The target is a response regulator from Desulfovibrionales, possibly a single domain of it, with the sequence: MIIKDNLLNKDNIAVLLVDDEEALLTSLQRRLQLRGFNVFVANRGEEALGLAREENIDVAVLDVKMPGMDGRELLLALKQEHPDMQIIIQTGHGTFDPGDPEIADKIFSCLAKPCDFSLLKQTIVNAYTNKSSSSSSGSFES

The starting design is a 71-residue minibinder: SARERFERVARILDKIDPALNARWMELRRRAKEEGDEEAKKEAKALFKLMMEFYDTAAKIRKKLKEEVEAE

Modelled complex:
Amino acid sequence: MIIKDNLLNKDNIAVLLVDDEEALLTSLQRRLQLRGFNVFVANRGEEALGLAREENIDVAVLDVKMPGMDGRELLLALKQEHPDMQIIIQTGHGTFDPGDPEIADKIFSCLAKPCDFSLLKQTIVNAYTNKSSSSSSGSFES
Amino acid sequence: SARERFERVARILDKIDPALNARWMELRRRAKEEGDEEAKKEAKALFKLMMEFYDTAAKIRKKLKEEVEAE
Repeated sequence: MIIKDNLLNKDNIAVLLVDDEEALLTSLQRRLQLRGFNVFVANRGEEALGLAREENIDVAVLDVKMPGMDGRELLLALKQEHPDMQIIIQTGHGTFDPGDPEIADKIFSCLAKPCDFSLLKQTIVNAYTNKSSSSSSGSFES
Repeated sequence: SARERFERVARILDKIDPALNARWMELRRRAKEEGDEEAKKEAKALFKLMMEFYDTAAKIRKKLKEEVEAE
């Protein structure tokens, strides 16, 4: 599988970023947009669910800690409604257990917060690639 | 070629972006963790400049992409 990673890439990976820190969210959105991603942002779980119903989201990056609906609740709701969506969890405090059987098969990766931008970008691309591979029924195009 | 110009500009933008963000994140850290009021003011000013940079970069990217597609 060829990973598409430059600004001329017409493959607009649709990314949903969910985080309650608005300035960080805006900065990250603009940085990813500069690299050719199609980026949607939400600072609450309800907003994230609404966007996921309206847009064709490939990859979601979710902050574990937010006011209102927490990251675990959002993860489960998103996966129930959108089984093909790839989910990356960001956690700052280590209270999220990615080994939990209810969770383990629903996330692509768990990243520290803060996280190196290059690592986040690569993880998003890898998650998108995993979506294509896992949806294939014997495809050799990967 | 238009593709080569696009890629050169993209590489330049990729160098500028991390420098701005790293400085901004450090100012935010000092404001939050050390109560540094000057860092807080500088972070707000830098954020405004970063948004202007990203808006300009997006326009440049769009124009160059159109040139690539025209070739």

Two binder helices lie against a largely helical site, which combines the target's nonpolar Leu7, Leu8, Ala23, Leu24 and Leu34 with its polar Thr26 and Ser27 and its charged Glu21, Arg30, Arg31 and Arg35. Nothing here has been assayed; all structures and effects on binding are computed predictions. Each trial modifies the parent sequence, meaning the best design up to that point.

## Trial 1: Asp17 and Glu69

Asp17→Trp/Glu69→Asp is predicted to render the binder far less potent. In the parent, Asp17 forms salt bridges with target Arg31 and Arg35, whereas Glu69 only grazes target Lys10. The variant cannot be placed reliably on the target. Exchanging a carboxylate for a bulky neutral ring is the likelier cause, although the two substitutions are not separated.

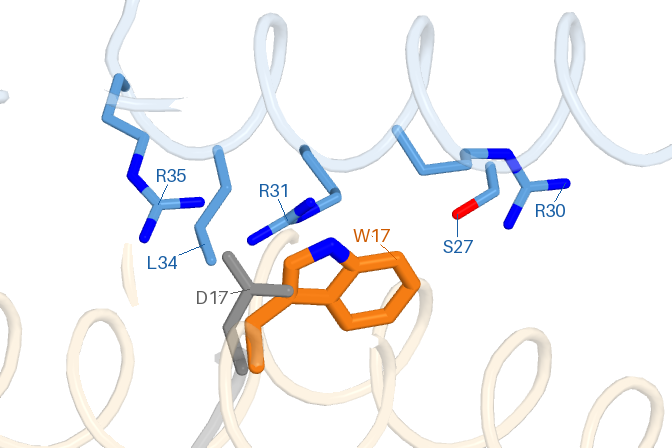
Asp17→Trp overlaid on the parent's pose, with the old side chain gray, the new one orange, and target residues, including Arg31 and Arg35, blue. These views use one predicted model apiece and draw its polar contacts as dashes; the discussion ignores those that don't recur across predictions.

## Trial 2: Met51

For Met51→Asn, the predicted consequence for complex formation is a large loss. Met51 rests against target Thr26 and Arg30, and with asparagine no dependable binding mode emerges. The short, polar amide probably cannot replace methionine's flexible, nonpolar reach.

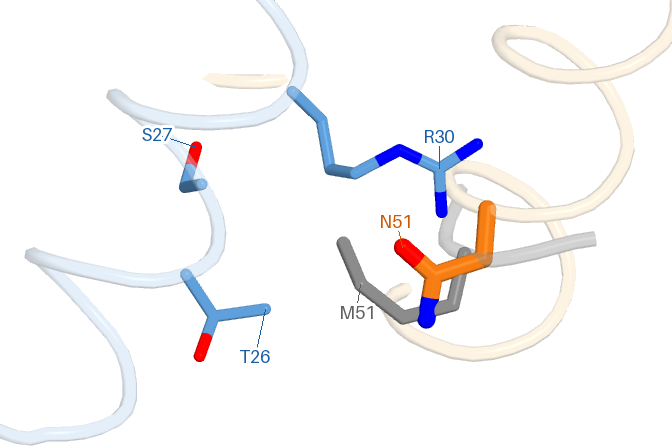
Met51→Asn beside target Thr26, Ser27 and Arg30.

## Trial 3: Asn21 and Met50

On Asn21→Leu/Met50→Ala, the computed verdict is a severely impaired binder. Asn21 hydrogen-bonds to target Ser27 and Arg31, while Met50 merely brushes that serine. The variant's placement is uncertain. Leucine cannot make those side-chain bonds, but shortening Met50 may also contribute.

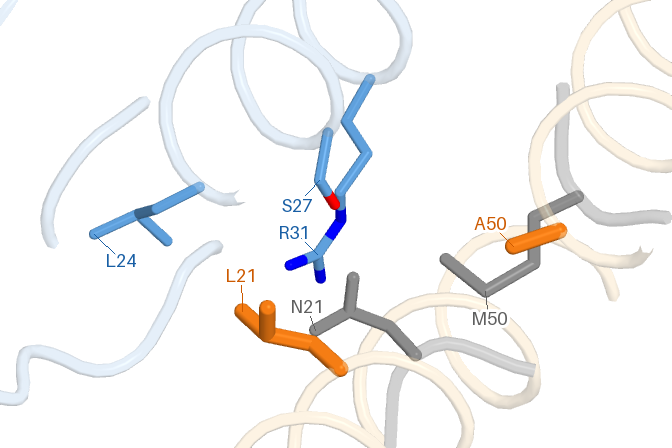
Asn21→Leu/Met50→Ala with target Leu24, Ser27 and Arg31.

## Trial 4: Phe47 and Tyr54

The binder receives Phe47→Asn/Tyr54→Glu, and the modelled outcome is a steep decline in binding. Phe47 covers target Ala23 and Thr26, and Tyr54 lies along target Arg30 and Arg31. With both rings gone, no well-defined complex forms. Lost packing is a plausible reason, though this trial cannot apportion it.

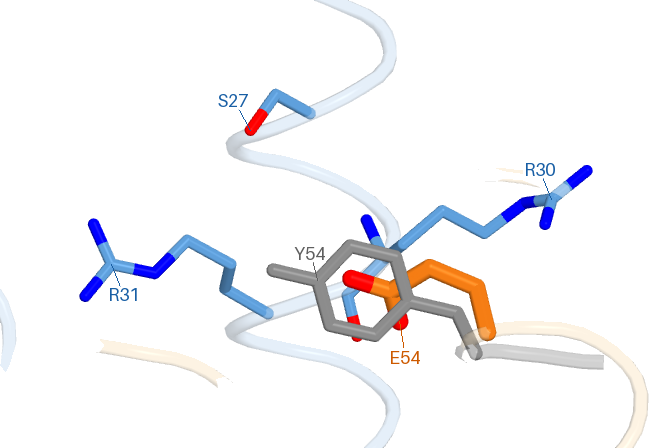
Tyr54→Glu overlaid on the parent's pose, near target Ser27, Arg30 and Arg31.

## Trial 5: Asn21

Set against the parent sequence, the Asn21→Met variant is far inferior in predicted binding. Methionine still touches target Ser27 and Arg31, but asparagine's hydrogen bonds to both disappear. Nonpolar contact appears to be a poor replacement for polar pairing here, which also fits trial 3.

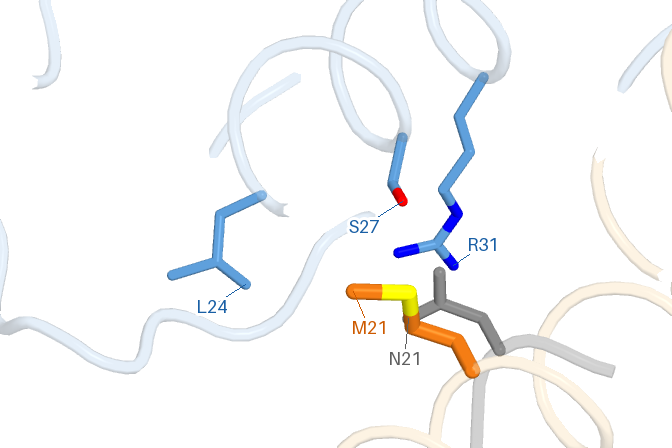
Asn21→Met with target Leu24, Ser27 and Arg31.

## Trial 6: Arg28 and Met50

Given Arg28→Met/Met50→Glu, the binder is expected to bind much worse. Arg28 pairs with target Glu21 and leans on target Leu24, and Met50 has almost no target contact. The variant lacks a reliable pose. The cause could be the lost salt bridge, the new charge at a formerly nonpolar position, or both.

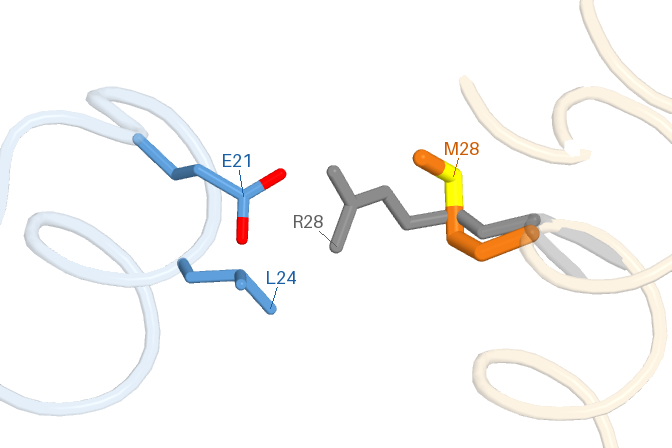
Arg28→Met overlaid on the parent's pose, near target Glu21 and Leu24.

## Trial 7: Phe6

Phe6→Arg is predicted to leave the binder about equally potent, and is not kept. The ring's packing against target Leu7 and Leu8 is lost, and arginine finds no stable partner. Binder Arg61, meanwhile, gains contact with target Leu34. Either the Phe6 contact contributes little or this adjustment offsets its loss.

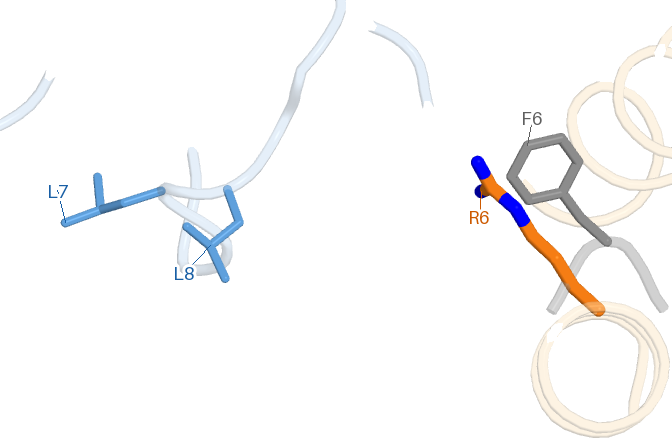
Phe6→Arg beside target Leu7 and Leu8.

## Trial 8: Tyr54

The computed consequence of Tyr54→Glu is a large loss in complex formation. Tyrosine's contacts with target Arg30 and Arg31 give way to an ill-defined pose, so this substitution alone could account for trial 4. Nearby arginines do not guarantee that an acid will fit: their flat guanidinium groups and aliphatic stems may be better served here by a ring.

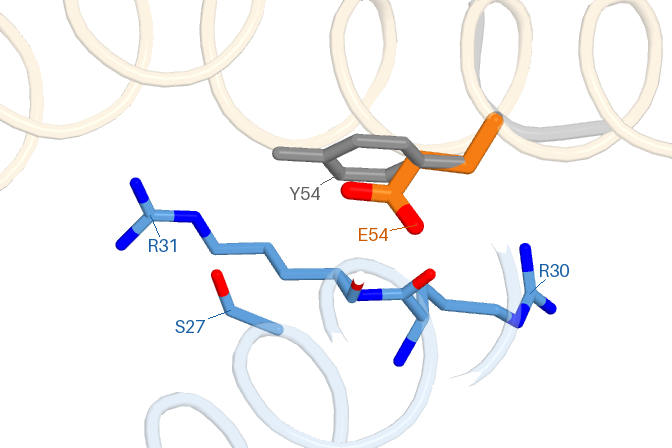
Tyr54→Glu superimposed on the parent's pose, with target Ser27, Arg30 and Arg31.

## Trial 9: Glu7 and Asp14

For Glu7→His/Asp14→His, the predicted verdict is an improved binder, which becomes the parent sequence. Glu7 scarcely reaches target Leu8, whereas His7 hydrogen-bonds to target Asp5. His14 gives up aspartate's salt bridge to target Arg35, but packs against target Leu7, Leu34 and Arg35. It also hydrogen-bonds to the backbone of target Leu34 and, through its own backbone, to target Arg35.

Elsewhere, binder Asp17 gains contact with target Leu34, and binder Tyr54 loses contact with target Arg31. An imidazole, able both to pack and to hydrogen-bond, plausibly suits this mixed surface, but neither histidine can be credited alone.

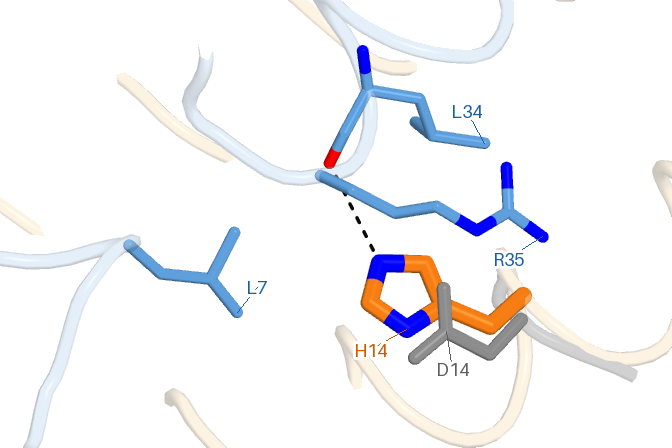
Asp14→His among target Leu7, Leu34 and Arg35.

## Trial 10: Phe47

Phe47→Tyr is introduced, with essentially no change in modelled binding, and the parent sequence stands. Tyrosine retains contact with target Ala23, although both it and binder Met51 lose target Thr26. Keeping the six-membered aromatic ring seems sufficient.

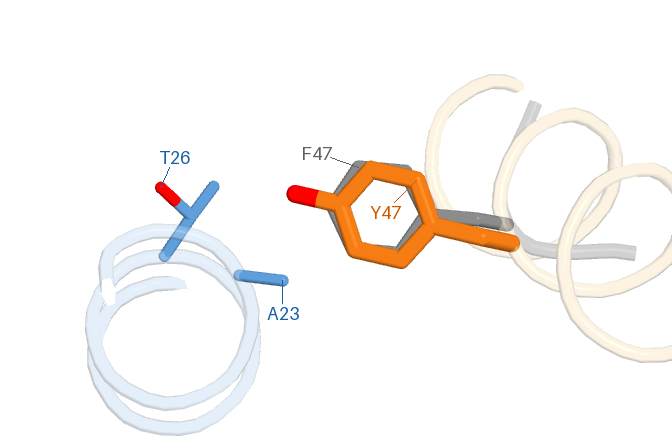
Phe47→Tyr beside target Ala23 and Thr26.

## Trial 11: Asp17

Compared with the parent sequence, Asp17→Leu gives far inferior predicted binding. Aspartate packs against target Arg31 and Leu34 and forms salt bridges with target Arg31 and Arg35, while the leucine variant has no trustworthy placement. Because leucine is similarly branched but uncharged, the result points to the lost salt bridges.

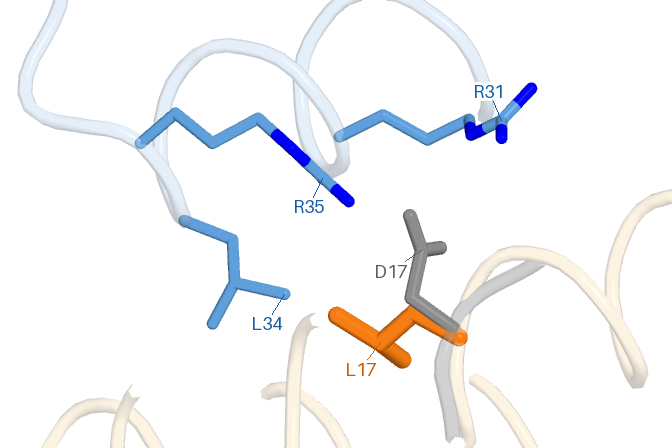
Asp17→Leu overlaid on the parent's pose, near target Arg31, Leu34 and Arg35.

## Trial 12: Asp17

If the binder is given Asp17→Gln, it is expected to bind far worse. The bridges to target Arg31 and Arg35 are again unavailable, and the complex is poorly defined. Glutamine can hydrogen-bond but is neutral and longer, so this position probably needs aspartate's charge, and perhaps its length.

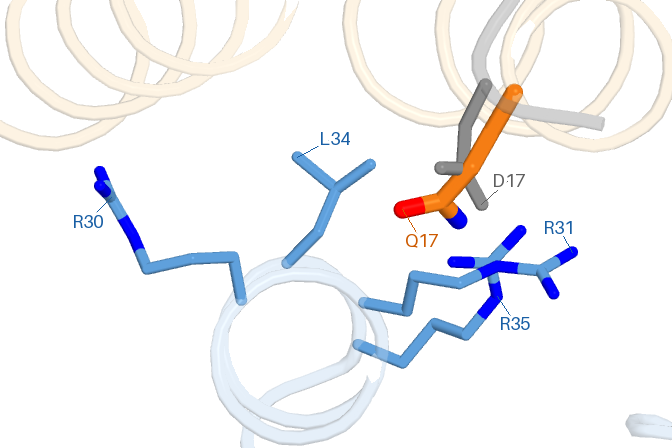
Asp17→Gln overlaid on the parent's pose, with target Arg30, Arg31, Leu34 and Arg35.

## Trial 13: Tyr54 and Arg61

Tyr54→Leu/Arg61→Glu is predicted to make the binder much less potent. In the parent, Tyr54 rests on target Arg30, while Arg61 touches target Leu7 and hydrogen-bonds to the backbone of target Gln33 and Leu34. The variant cannot be positioned with confidence. Leucine lacks an aromatic face and glutamate cannot donate hydrogen bonds to backbone carbonyls, so either could be responsible.

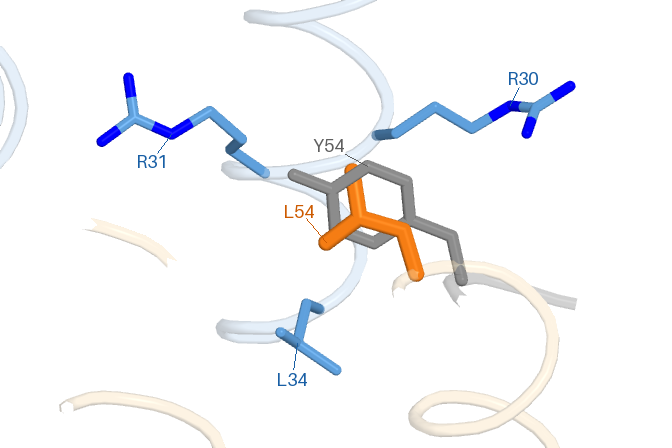
Tyr54→Leu with target Arg30, Arg31 and Leu34.

## Trial 14: Phe53

Phe53→Leu brings a large predicted loss in complex formation. Phe53 only skims target Leu34, and leucine makes no lasting contact. However, binder His14 and Asp17 both lose their hold on target Leu34. New contacts, from binder Tyr54 to target Arg31 and Leu34 and from binder Lys65 to target Leu7, do not compensate. Phe53's own contact does not explain the loss; it may instead support the arrangement of other interface residues.

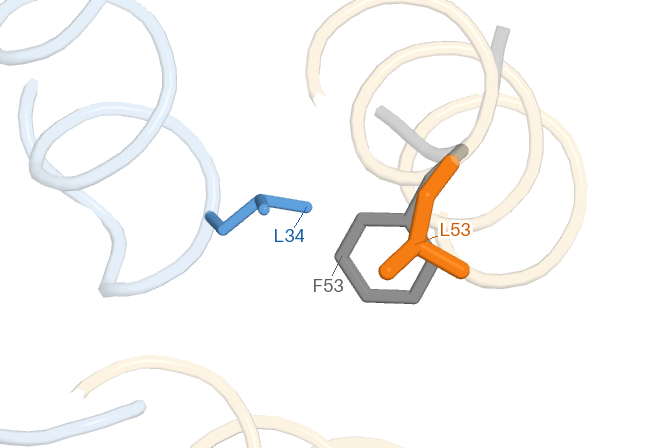
Phe53→Leu near target Leu34.

## Trial 15: Phe47

The computed verdict on Phe47→His is an impaired binder. Histidine keeps the packing against target Ala23 and adds a hydrogen bond to its backbone, but loses target Thr26. Binder Met51 and Tyr54 gain contact with target Ser27 and Arg31, respectively. Since tyrosine gives up the same threonine without penalty, histidine's smaller, more polar ring is the likelier explanation.

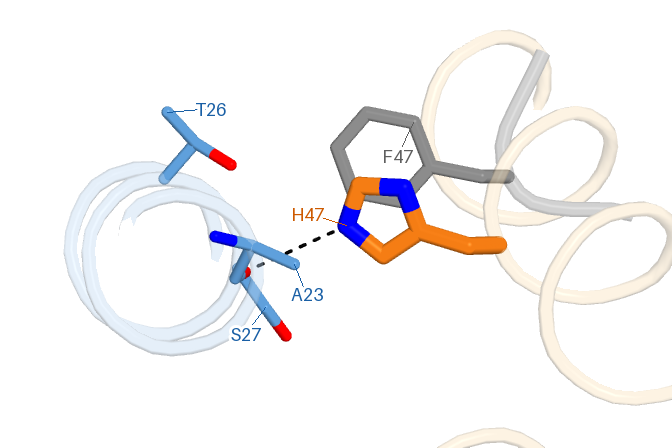
Phe47→His with target Ala23, Thr26 and Ser27.

## Trial 16: Pro18

The binder receives Pro18→Asp, and the modelled outcome is an improvement in binding, so the substitution is carried forward. Proline hardly meets target Arg31 and Arg35, whereas aspartate forms salt bridges with both. A second carboxylate beside binder Asp17 probably complements this positive patch more fully.

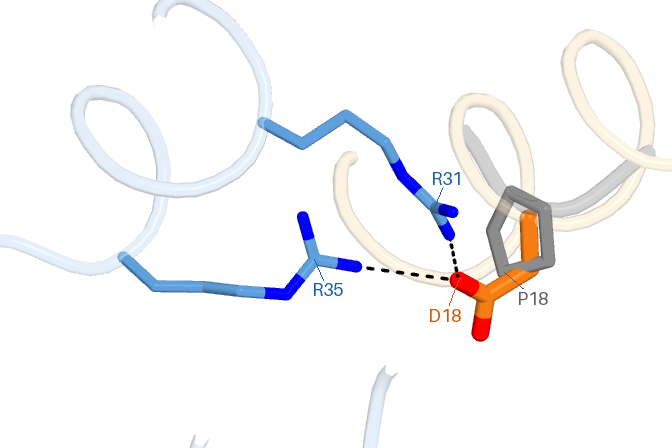
Pro18→Asp beside target Arg31 and Arg35.

## Trial 17: Arg28

Set against the new parent sequence, Arg28→Met is about equal in predicted binding and is not retained. The salt bridge to target Glu21 and the packing against target Leu24 vanish, with no steady contact in their place. Both thus appear dispensable here. This casts suspicion on Met50→Glu in trial 6, although that trial had a different parent.

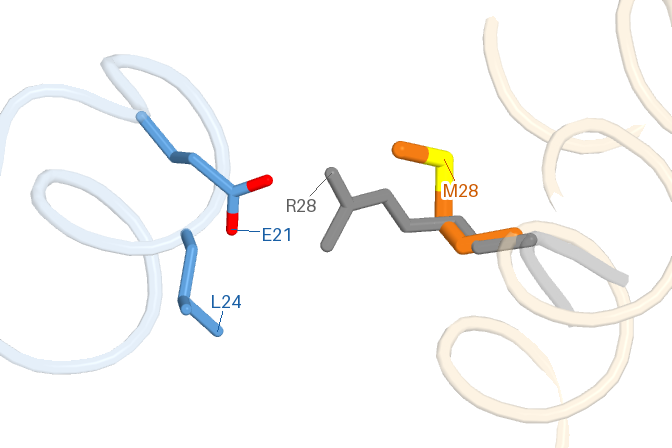
Arg28→Met with target Glu21 and Leu24.

## What the target favors

The best design carries Glu7→His/Asp14→His/Pro18→Asp and is predicted to bind far better than the starting design, with a confidently modelled interface. Its sequence is: SARERFHRVARILHKIDDALNARWMELRRRAKEEGDEEAKKEAKALFKLMMEFYDTAAKIRKKLKEEVEAE

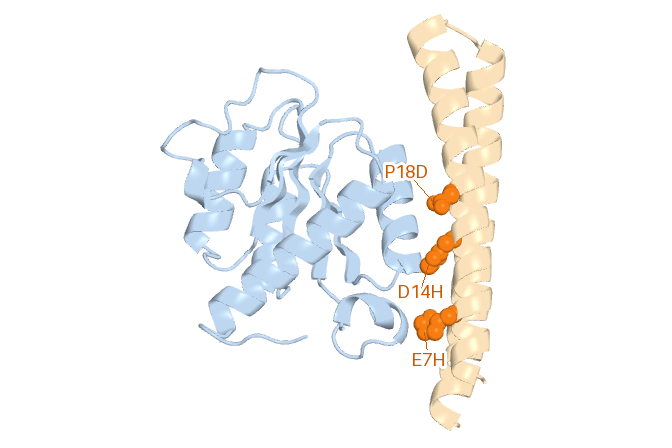
The final complex, with the target pale blue, the binder pale orange, and the substituted His7, His14 and Asp18 side chains as orange spheres.

The predictions favor aspartates at binder positions 17 and 18, facing target Arg31 and Arg35, and a small hydrogen-bonding residue, Asn21, against target Ser27. They also favor the histidine pair at 7 and 14, of which only His14 retains a clear contact in the final complex, at target Leu34 and Arg35. On the binder's second helix they favor large packing side chains: phenylalanine or tyrosine at 47 over target Ala23, Met51 and Tyr54 against target Arg30, and Phe53 as a probable support.

Binder positions 6 and 28 each tolerate a substitution that removes their contacts. The changes to avoid are neutral residues at 17, nonpolar ones at 21, smaller polar ones at 47 or 51, leucine at 53, and glutamate at 54, despite the target arginines nearby.